# Side-chain changes in a minibinder against a cyclophilin-like protein

The target is a bacterial cyclophilin-like domain-containing protein.

Target sequence: MNIKIGTDSFTVSLTESATVAEWLSLLPLTLDMKDLNANEKHAELPRALPTSPVDPGRVQAGDVMLYGSSTLVIIYESFPTSYRYTKLGRIQEATGLKAALGKGSVSVRFEAGQ

Starting binder sequence: SNPKFANESEEEEKERLEMKVEARQIGQGLDERLHKLETALEADRKENGGPGDSTPEARRLKRKMKAVKRRIAALHAYRQKHLL

Co-folded model of the target and the binder:
Amino acid sequence: MNIKIGTDSFTVSLTESATVAEWLSLLPLTLDMKDLNANEKHAELPRALPTSPVDPGRVQAGDVMLYGSSTLVIIYESFPTSYRYTKLGRIQEATGLKAALGKGSVSVRFEAGQ
Amino acid sequence: SNPKFANESEEEEKERLEMKVEARQIGQGLDERLHKLETALEADRKENGGPGDSTPEARRLKRKMKAVKRRIAALHAYRQKHLL
């Protein structure tokens, strides 16, 4: 799976799960993602997905996750958390991810190719 | 659409999604505060060389951590019931 932000492209290693299968059925998808706390981007999906929430204790840059049943989250800075997420995957090489995402809202394209 | 909230008006959905974001921002602030308290407690242990948290400062930090943990738990319960 690929994430495209302007001219930048990032490859995502996907978890094998029912959630990811339903996530892939929504692609290709373009989301206007908003910033939260200078460490993540988030957007609402067009429909709820199945969930298997886990508290990771800490999230890492490159994590792609589902919060609740419909909020897509991309992490670009590591931080400790008490939140529960359903993991979707992880960006294989997160170098340049923060710069590509920028400080504000950003248009992100999700494509099922790999 | 989310079937838990299928009977929402457009205005009610907008309000819930805004509260969902706001509650996450509050929760991340509480997580950060808890992390800072944990770091301060570890520094006190290294400075004073003792296990068991016997110093007055260590007891004060533990009380604050307990209060923050209660707020985190209450926030997660509220979010699960009303926002997720």

Every structure and effect described here comes from computational prediction rather than measurement.

## S1E and D31Q

Making S1E and D31Q in the starting binder, our first template, lowers predicted affinity. In the template, S1 forms a backbone hydrogen bond with target P46, while D31 on helix 1 rests against target T81 and bonds to both the backbone and side chain of target S82. The mutant cannot be placed reliably, so we can only infer that a longer, neutral glutamine may fit this target loop less well.

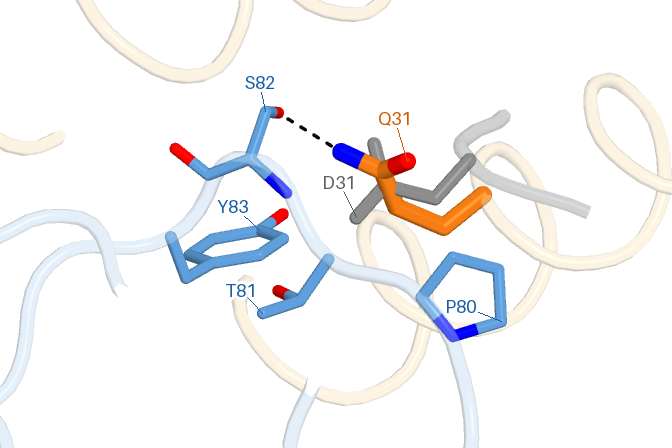
D31Q is shown with the old side chain in gray, the new one in orange, and target P80, T81, S82 and Y83 in blue. These views use one predicted model apiece and draw its polar contacts as dashes; the discussion ignores those that don't recur across predictions.

## Q25N and Q28N

Predicted affinity decreases with Q25N and Q28N. Both helix 1 glutamines hydrogen-bond to target N37, and Q28 also reaches target E40. Asparagine keeps the amide but is one carbon shorter, so lost reach is plausible, although the mutant's position is uncertain.

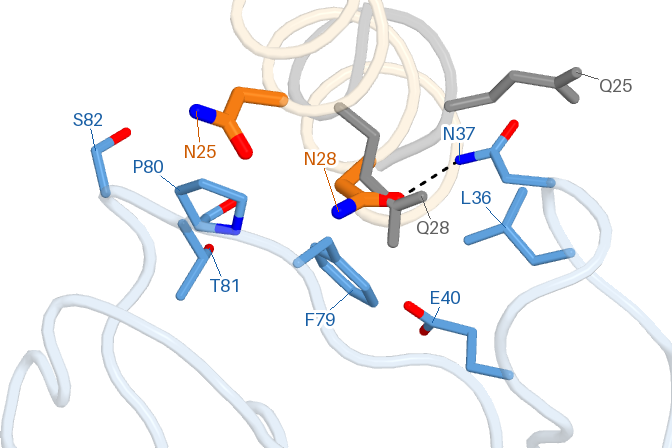
Q25N and Q28N appear with target L36, N37, E40 and F79.

## R24Q and H76K

The mutant carrying R24Q and H76K has lower predicted affinity. R24 on helix 1 lies against target L36, Y67 and Y83 and forms a salt bridge with target E40. H76 on helix 2 bonds to target S82 and touches Y83 beside it. No dependable complex emerges, but losing either the arginine's charge or the histidine's ring could be costly.

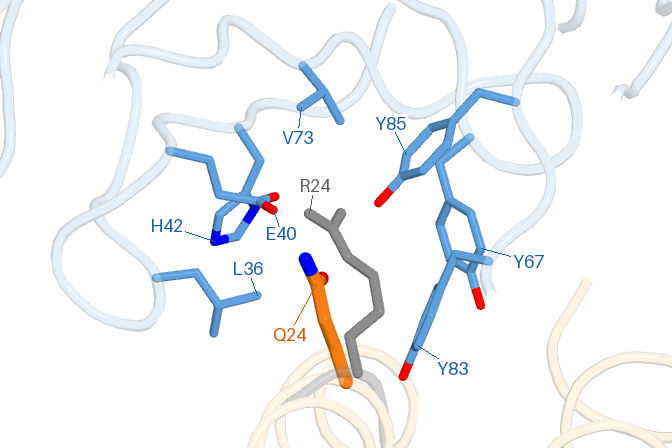
R24Q is overlaid on the template's pose beside target L36, E40, Y67 and Y83.

## D31S and H76N

Together, D31S and H76N decrease predicted affinity. The original residues hold target S82 from separate helices, each bonding to its backbone and side chain. The new contacts are unresolved, but both replacements are polar, suggesting that polarity alone is not enough at one or both sites.

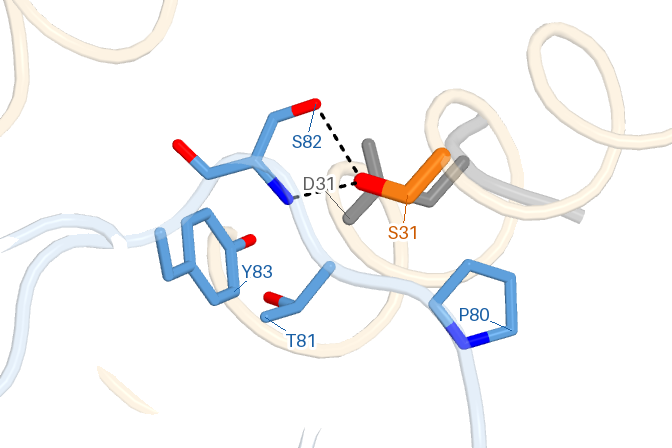
D31S is drawn beside target T81 and S82.

## A23L and L84A

With A23L and L84A, predicted affinity is lower. A23 on helix 1 bonds through its backbone to target Y83, and the binder's terminal L84 leans on target Y67 and G68. Leucine might crowd the first site, or alanine might leave the second uncovered; the modelled placement is too doubtful to tell.

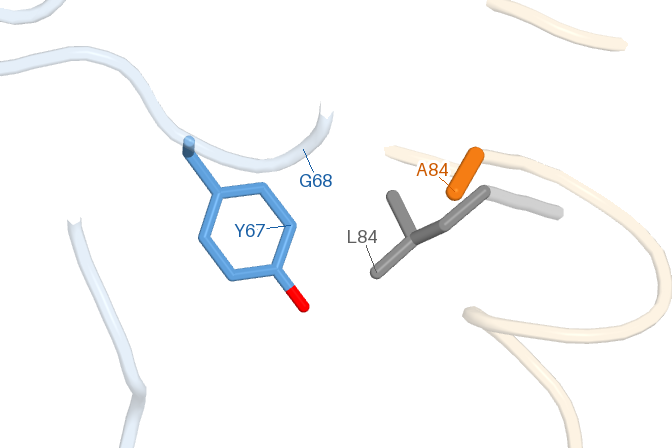
L84A is shown with target Y67 and G68.

## P3A and R24W

Predicted affinity increases greatly with P3A and R24W. Loop position 3 has no lasting target contact before or after. W24 gives up the salt bridge to target E40, but spreads across target H42, Y67, T71, V73, Y83 and Y85, hydrogen-bonding to the last.

The binder also shifts: Q28 gains contact with target Y83, while S1, N2 and L17 lose their interactions with target P46, S69 and E44. A broad ring plausibly suits this tyrosine-rich surface, though P3A may contribute indirectly. This mutant becomes the template.

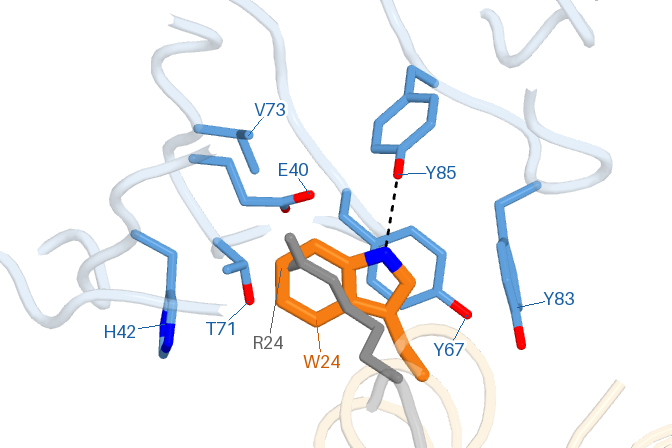
R24W appears among target E40, H42, Y67, T71, V73, Y83 and Y85.

## W24N and R79D

Introducing W24N and R79D sharply decreases predicted affinity. The changes remove the tryptophan ring and, on helix 2, an arginine that bonds to target Y67 and lies against target Y83. Both replacements may be too short to reach these tyrosines, but there is no trustworthy structure to check.

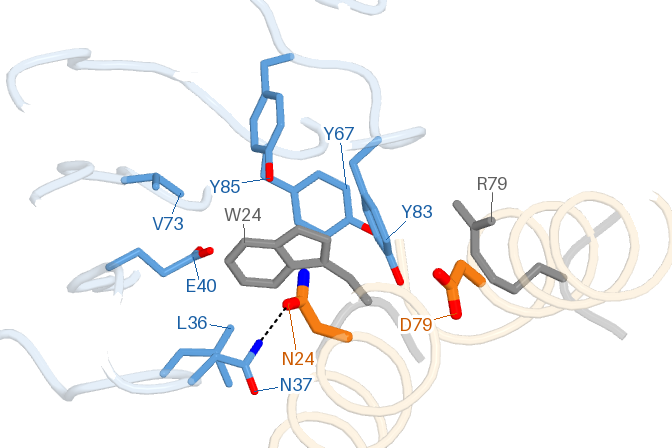
W24N and R79D are drawn with target Y67, V73, Y83 and Y85.

## V21W and Q28L

Predicted affinity is much lower for V21W with Q28L. V21 on helix 1 only grazes target E44, Y67 and T71, whereas Q28 hydrogen-bonds to target N37 and E40. The mutant's arrangement is uncertain. Leucine's side chain cannot bond to E40, which may matter, as may the added bulk at position 21.

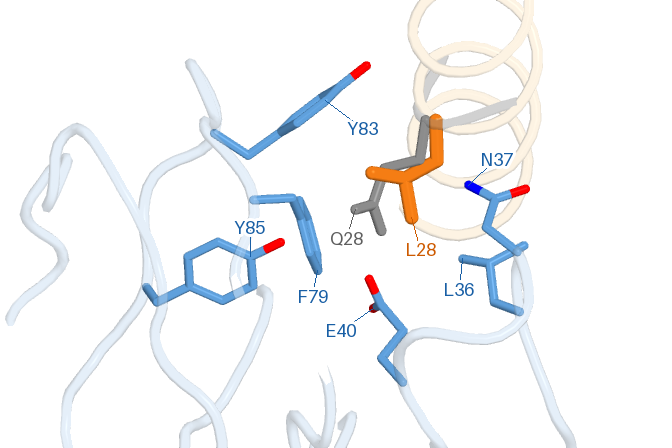
Q28L is superimposed on the template's pose near target L36, N37 and E40.

## W24R and R79E

The pair W24R and R79E increases predicted affinity. The restored R24 recovers its salt bridge with target E40 and, like the tryptophan, bonds to target Y85. E79 hydrogen-bonds to both target Y67 and Y83, where R79 bonded only to Y67. Elsewhere, binder K20 regains its links to target E44 and S70, while Q28 loses some packing.

Glutamate is a good acceptor for tyrosine hydroxyls, which may explain the gain. This mutant becomes the template, differing from the start only by P3A and R79E.

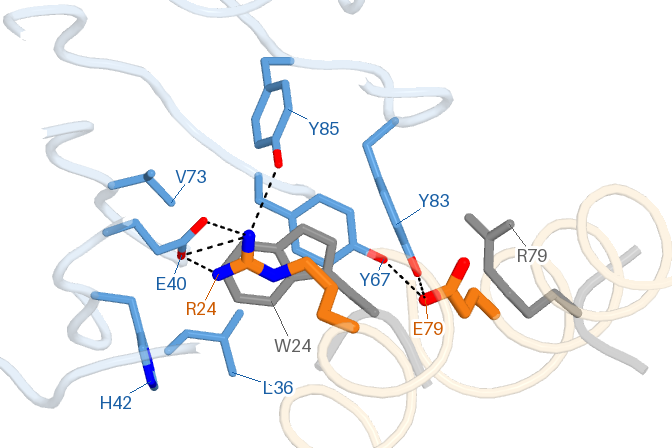
W24R and R79E are shown with target E40, Y67, Y83 and Y85.

## Q28M and E79R

Predicted affinity falls steeply with Q28M and E79R. Methionine removes the amide that bonds to target N37 and E40, while arginine replaces the acceptor shared by target Y67 and Y83. Either loss could be responsible, and the prediction settles on no clear binding mode.

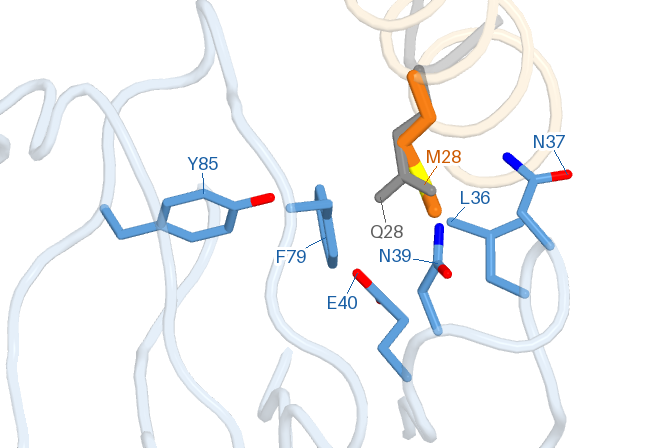
Q28M is laid onto the template's pose beside target N37, E40 and F79.

## N2R and R24I

Combining N2R and R24I gives far lower predicted affinity. In the binder's opening loop, N2 bonds to target S69; R2 instead sits near the like charge of target R84. I24 touches target L36, N37 and Y83 but lacks arginine's bonds to target E40 and Y85. Binder K20 and E79 also lose hydrogen bonds. Both repulsion and lost polar pairing may contribute.

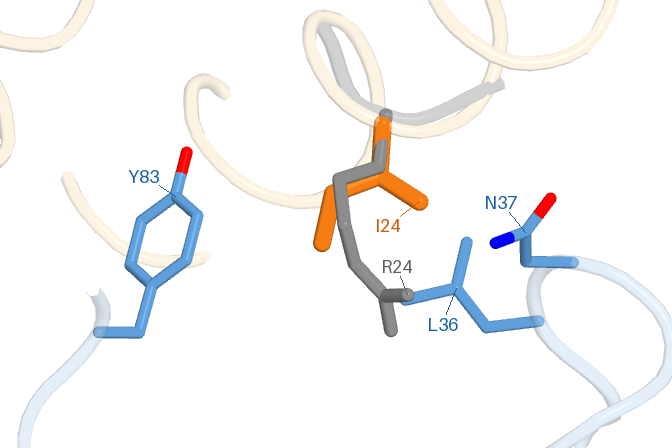
R24I appears with target L36, N37 and Y83, with the old binder laid onto the new pose.

## S1N and L84N

Predicted affinity is essentially unchanged by S1N and L84N. Binder position 1 only brushes the target with either residue. At the other end, N84 keeps leucine's contact with target Y67, adds a hydrogen bond to it and touches target G68. The added contacts bring no evident benefit, so the template stays.

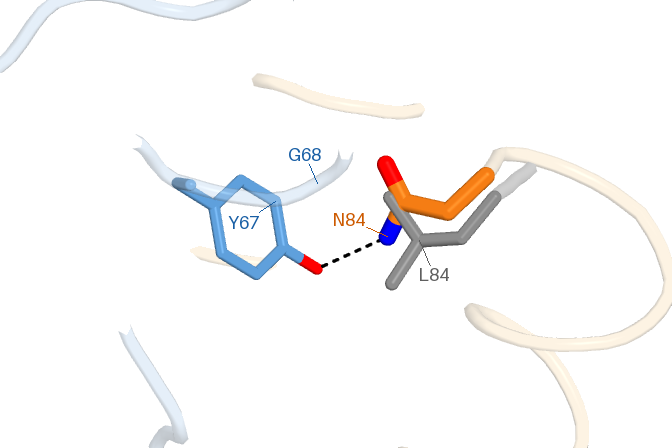
L84N is drawn next to target Y67 and G68.

## Q28K and E79W

A large decrease in predicted affinity follows Q28K and E79W. Lysine could in principle pair with target E40, but it cannot both donate and accept hydrogen bonds as glutamine can. Tryptophan puts bulk where a carboxylate linked target Y67 and Y83. These remain chemical inferences, since the mutant has no reliable pose.

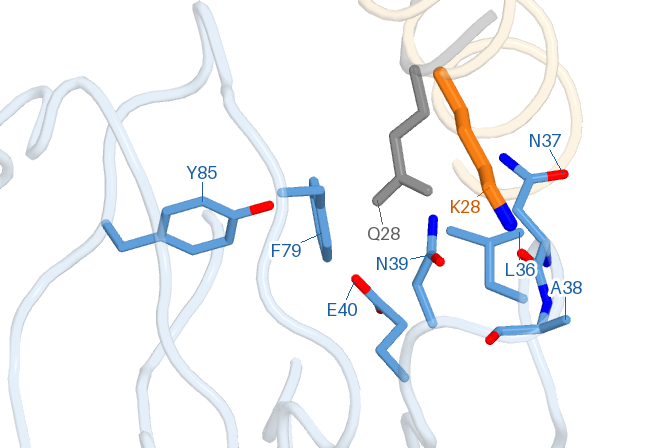
Q28K is overlaid on the template's pose near target N37, N39, E40 and F79.

## R24W and E79L

With R24W and E79L, predicted affinity is much lower. W24 again covers the target's aromatic patch, at the expense of the salt bridge, but L79 merely skims target Y67 and Y83. Binder H76 loses its bond to the backbone of target S82, and K20 loses contact with target Y67 and S70.

Tryptophan was part of an earlier gain alongside R79, so suspicion falls on losing the polar group at position 79, although this comparison does not separate the changes.

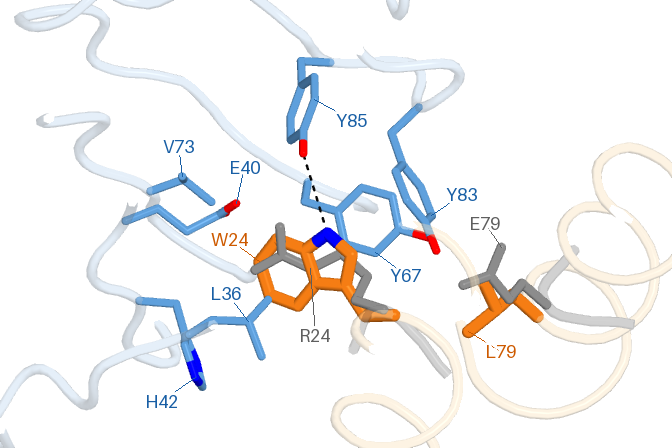
R24W and E79L appear among target H42, Y67, V73, Y83 and Y85.

## V21W and Q25L

The V21W and Q25L mutant leaves predicted affinity about level. W21 keeps valine's contact with target H42 and adds target T71. L25 rests against target N37 without glutamine's hydrogen bond. Binder E32 and Q28 gain bonds to target N37 and N39, respectively, while K20 loses its bond to target S70.

Gains and losses may cancel, and the template is kept. Tolerance of W21 here hints that Q28L was the costlier partner earlier, though on a different template.

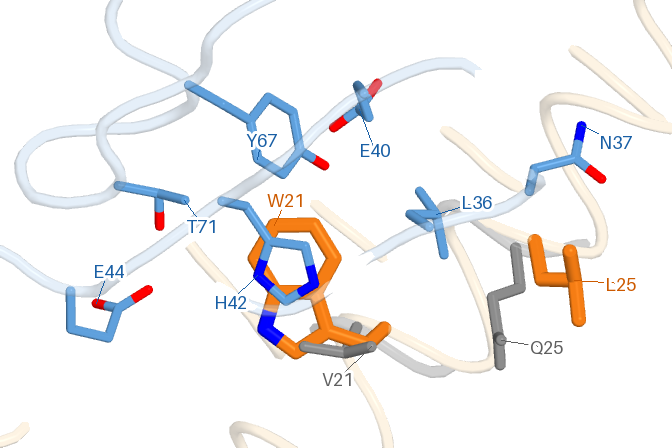
V21W and Q25L are shown with target L36, N37, H42 and T71.

## H76V and E79L

Predicted affinity drops substantially with H76V and E79L. The template's helix 2 uses these residues to hydrogen-bond to target S82, Y67 and Y83. The mutant's contacts cannot be assigned with confidence, but neither hydrocarbon side chain can supply such bonds, a likely reason for the drop.

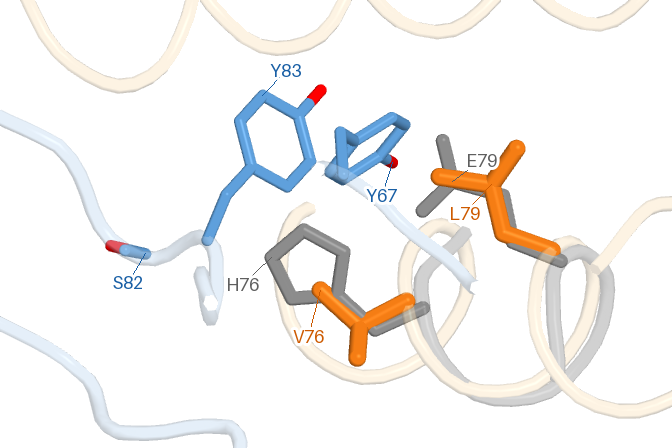
H76V and E79L are drawn with target Y67, S82 and Y83.

## K20R and D31E

Making K20R and D31E decreases predicted affinity. On helix 1, R20 reproduces lysine's salt bridge with target E44 and its bonds to target S70 and T71. E31 still bonds to target S82 and adds a bond to target T81. These local contacts do not explain the decrease. Binder E79 does lose its bond to target Y67, so the longer side chains may subtly disturb the fit.

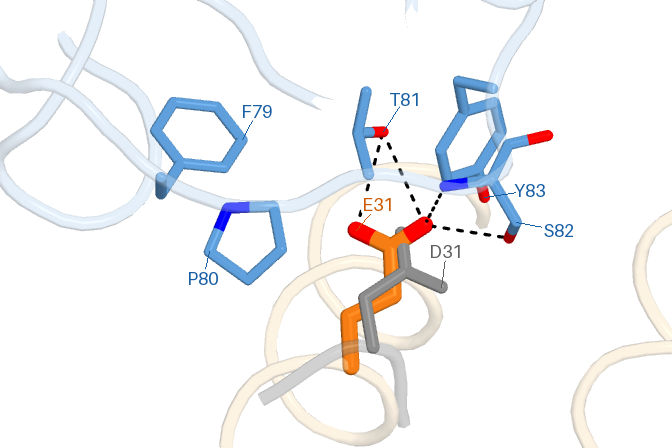
D31E appears beside target T81, S82 and Y83.

## The final design: P3A and R79E

The best design carries P3A and R79E. Its predicted affinity is far higher than the starting binder's, and its interface is modelled with confidence. Only E79 has steady target contacts, but neither change is tested alone.

Final binder sequence: SNAKFANESEEEEKERLEMKVEARQIGQGLDERLHKLETALEADRKENGGPGDSTPEARRLKRKMKAVKRRIAALHAYEQKHLL

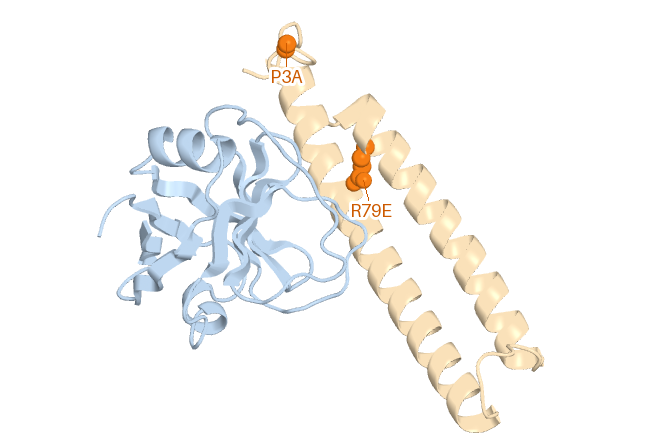
The whole final complex shows the target in pale blue and the binder in pale orange, with the P3A and R79E side chains as orange spheres.

## What this target wants from a binder

The predictions favor side chains that both pack against the target's tyrosines and offer hydrogen bonds. At binder position 24, arginine does this while pairing with target E40; tryptophan is a context-dependent alternative. At position 79, the favored residue is glutamate, linking target Y67 and Y83.

Around that center, they favor keeping binder K20 opposite target E44, Q28 between target N37 and E40, and D31 and H76 around target S82. Binder positions 1, 21, 25 and 84 accept some substitutions with little predicted effect.

Because the changes come in pairs, the cautions are tentative. The predictions argue against smaller residues at binder position 24, hydrophobic ones at 76 or 79, replacing Q28 or D31 even with close relatives, and placing positive charge near target R84.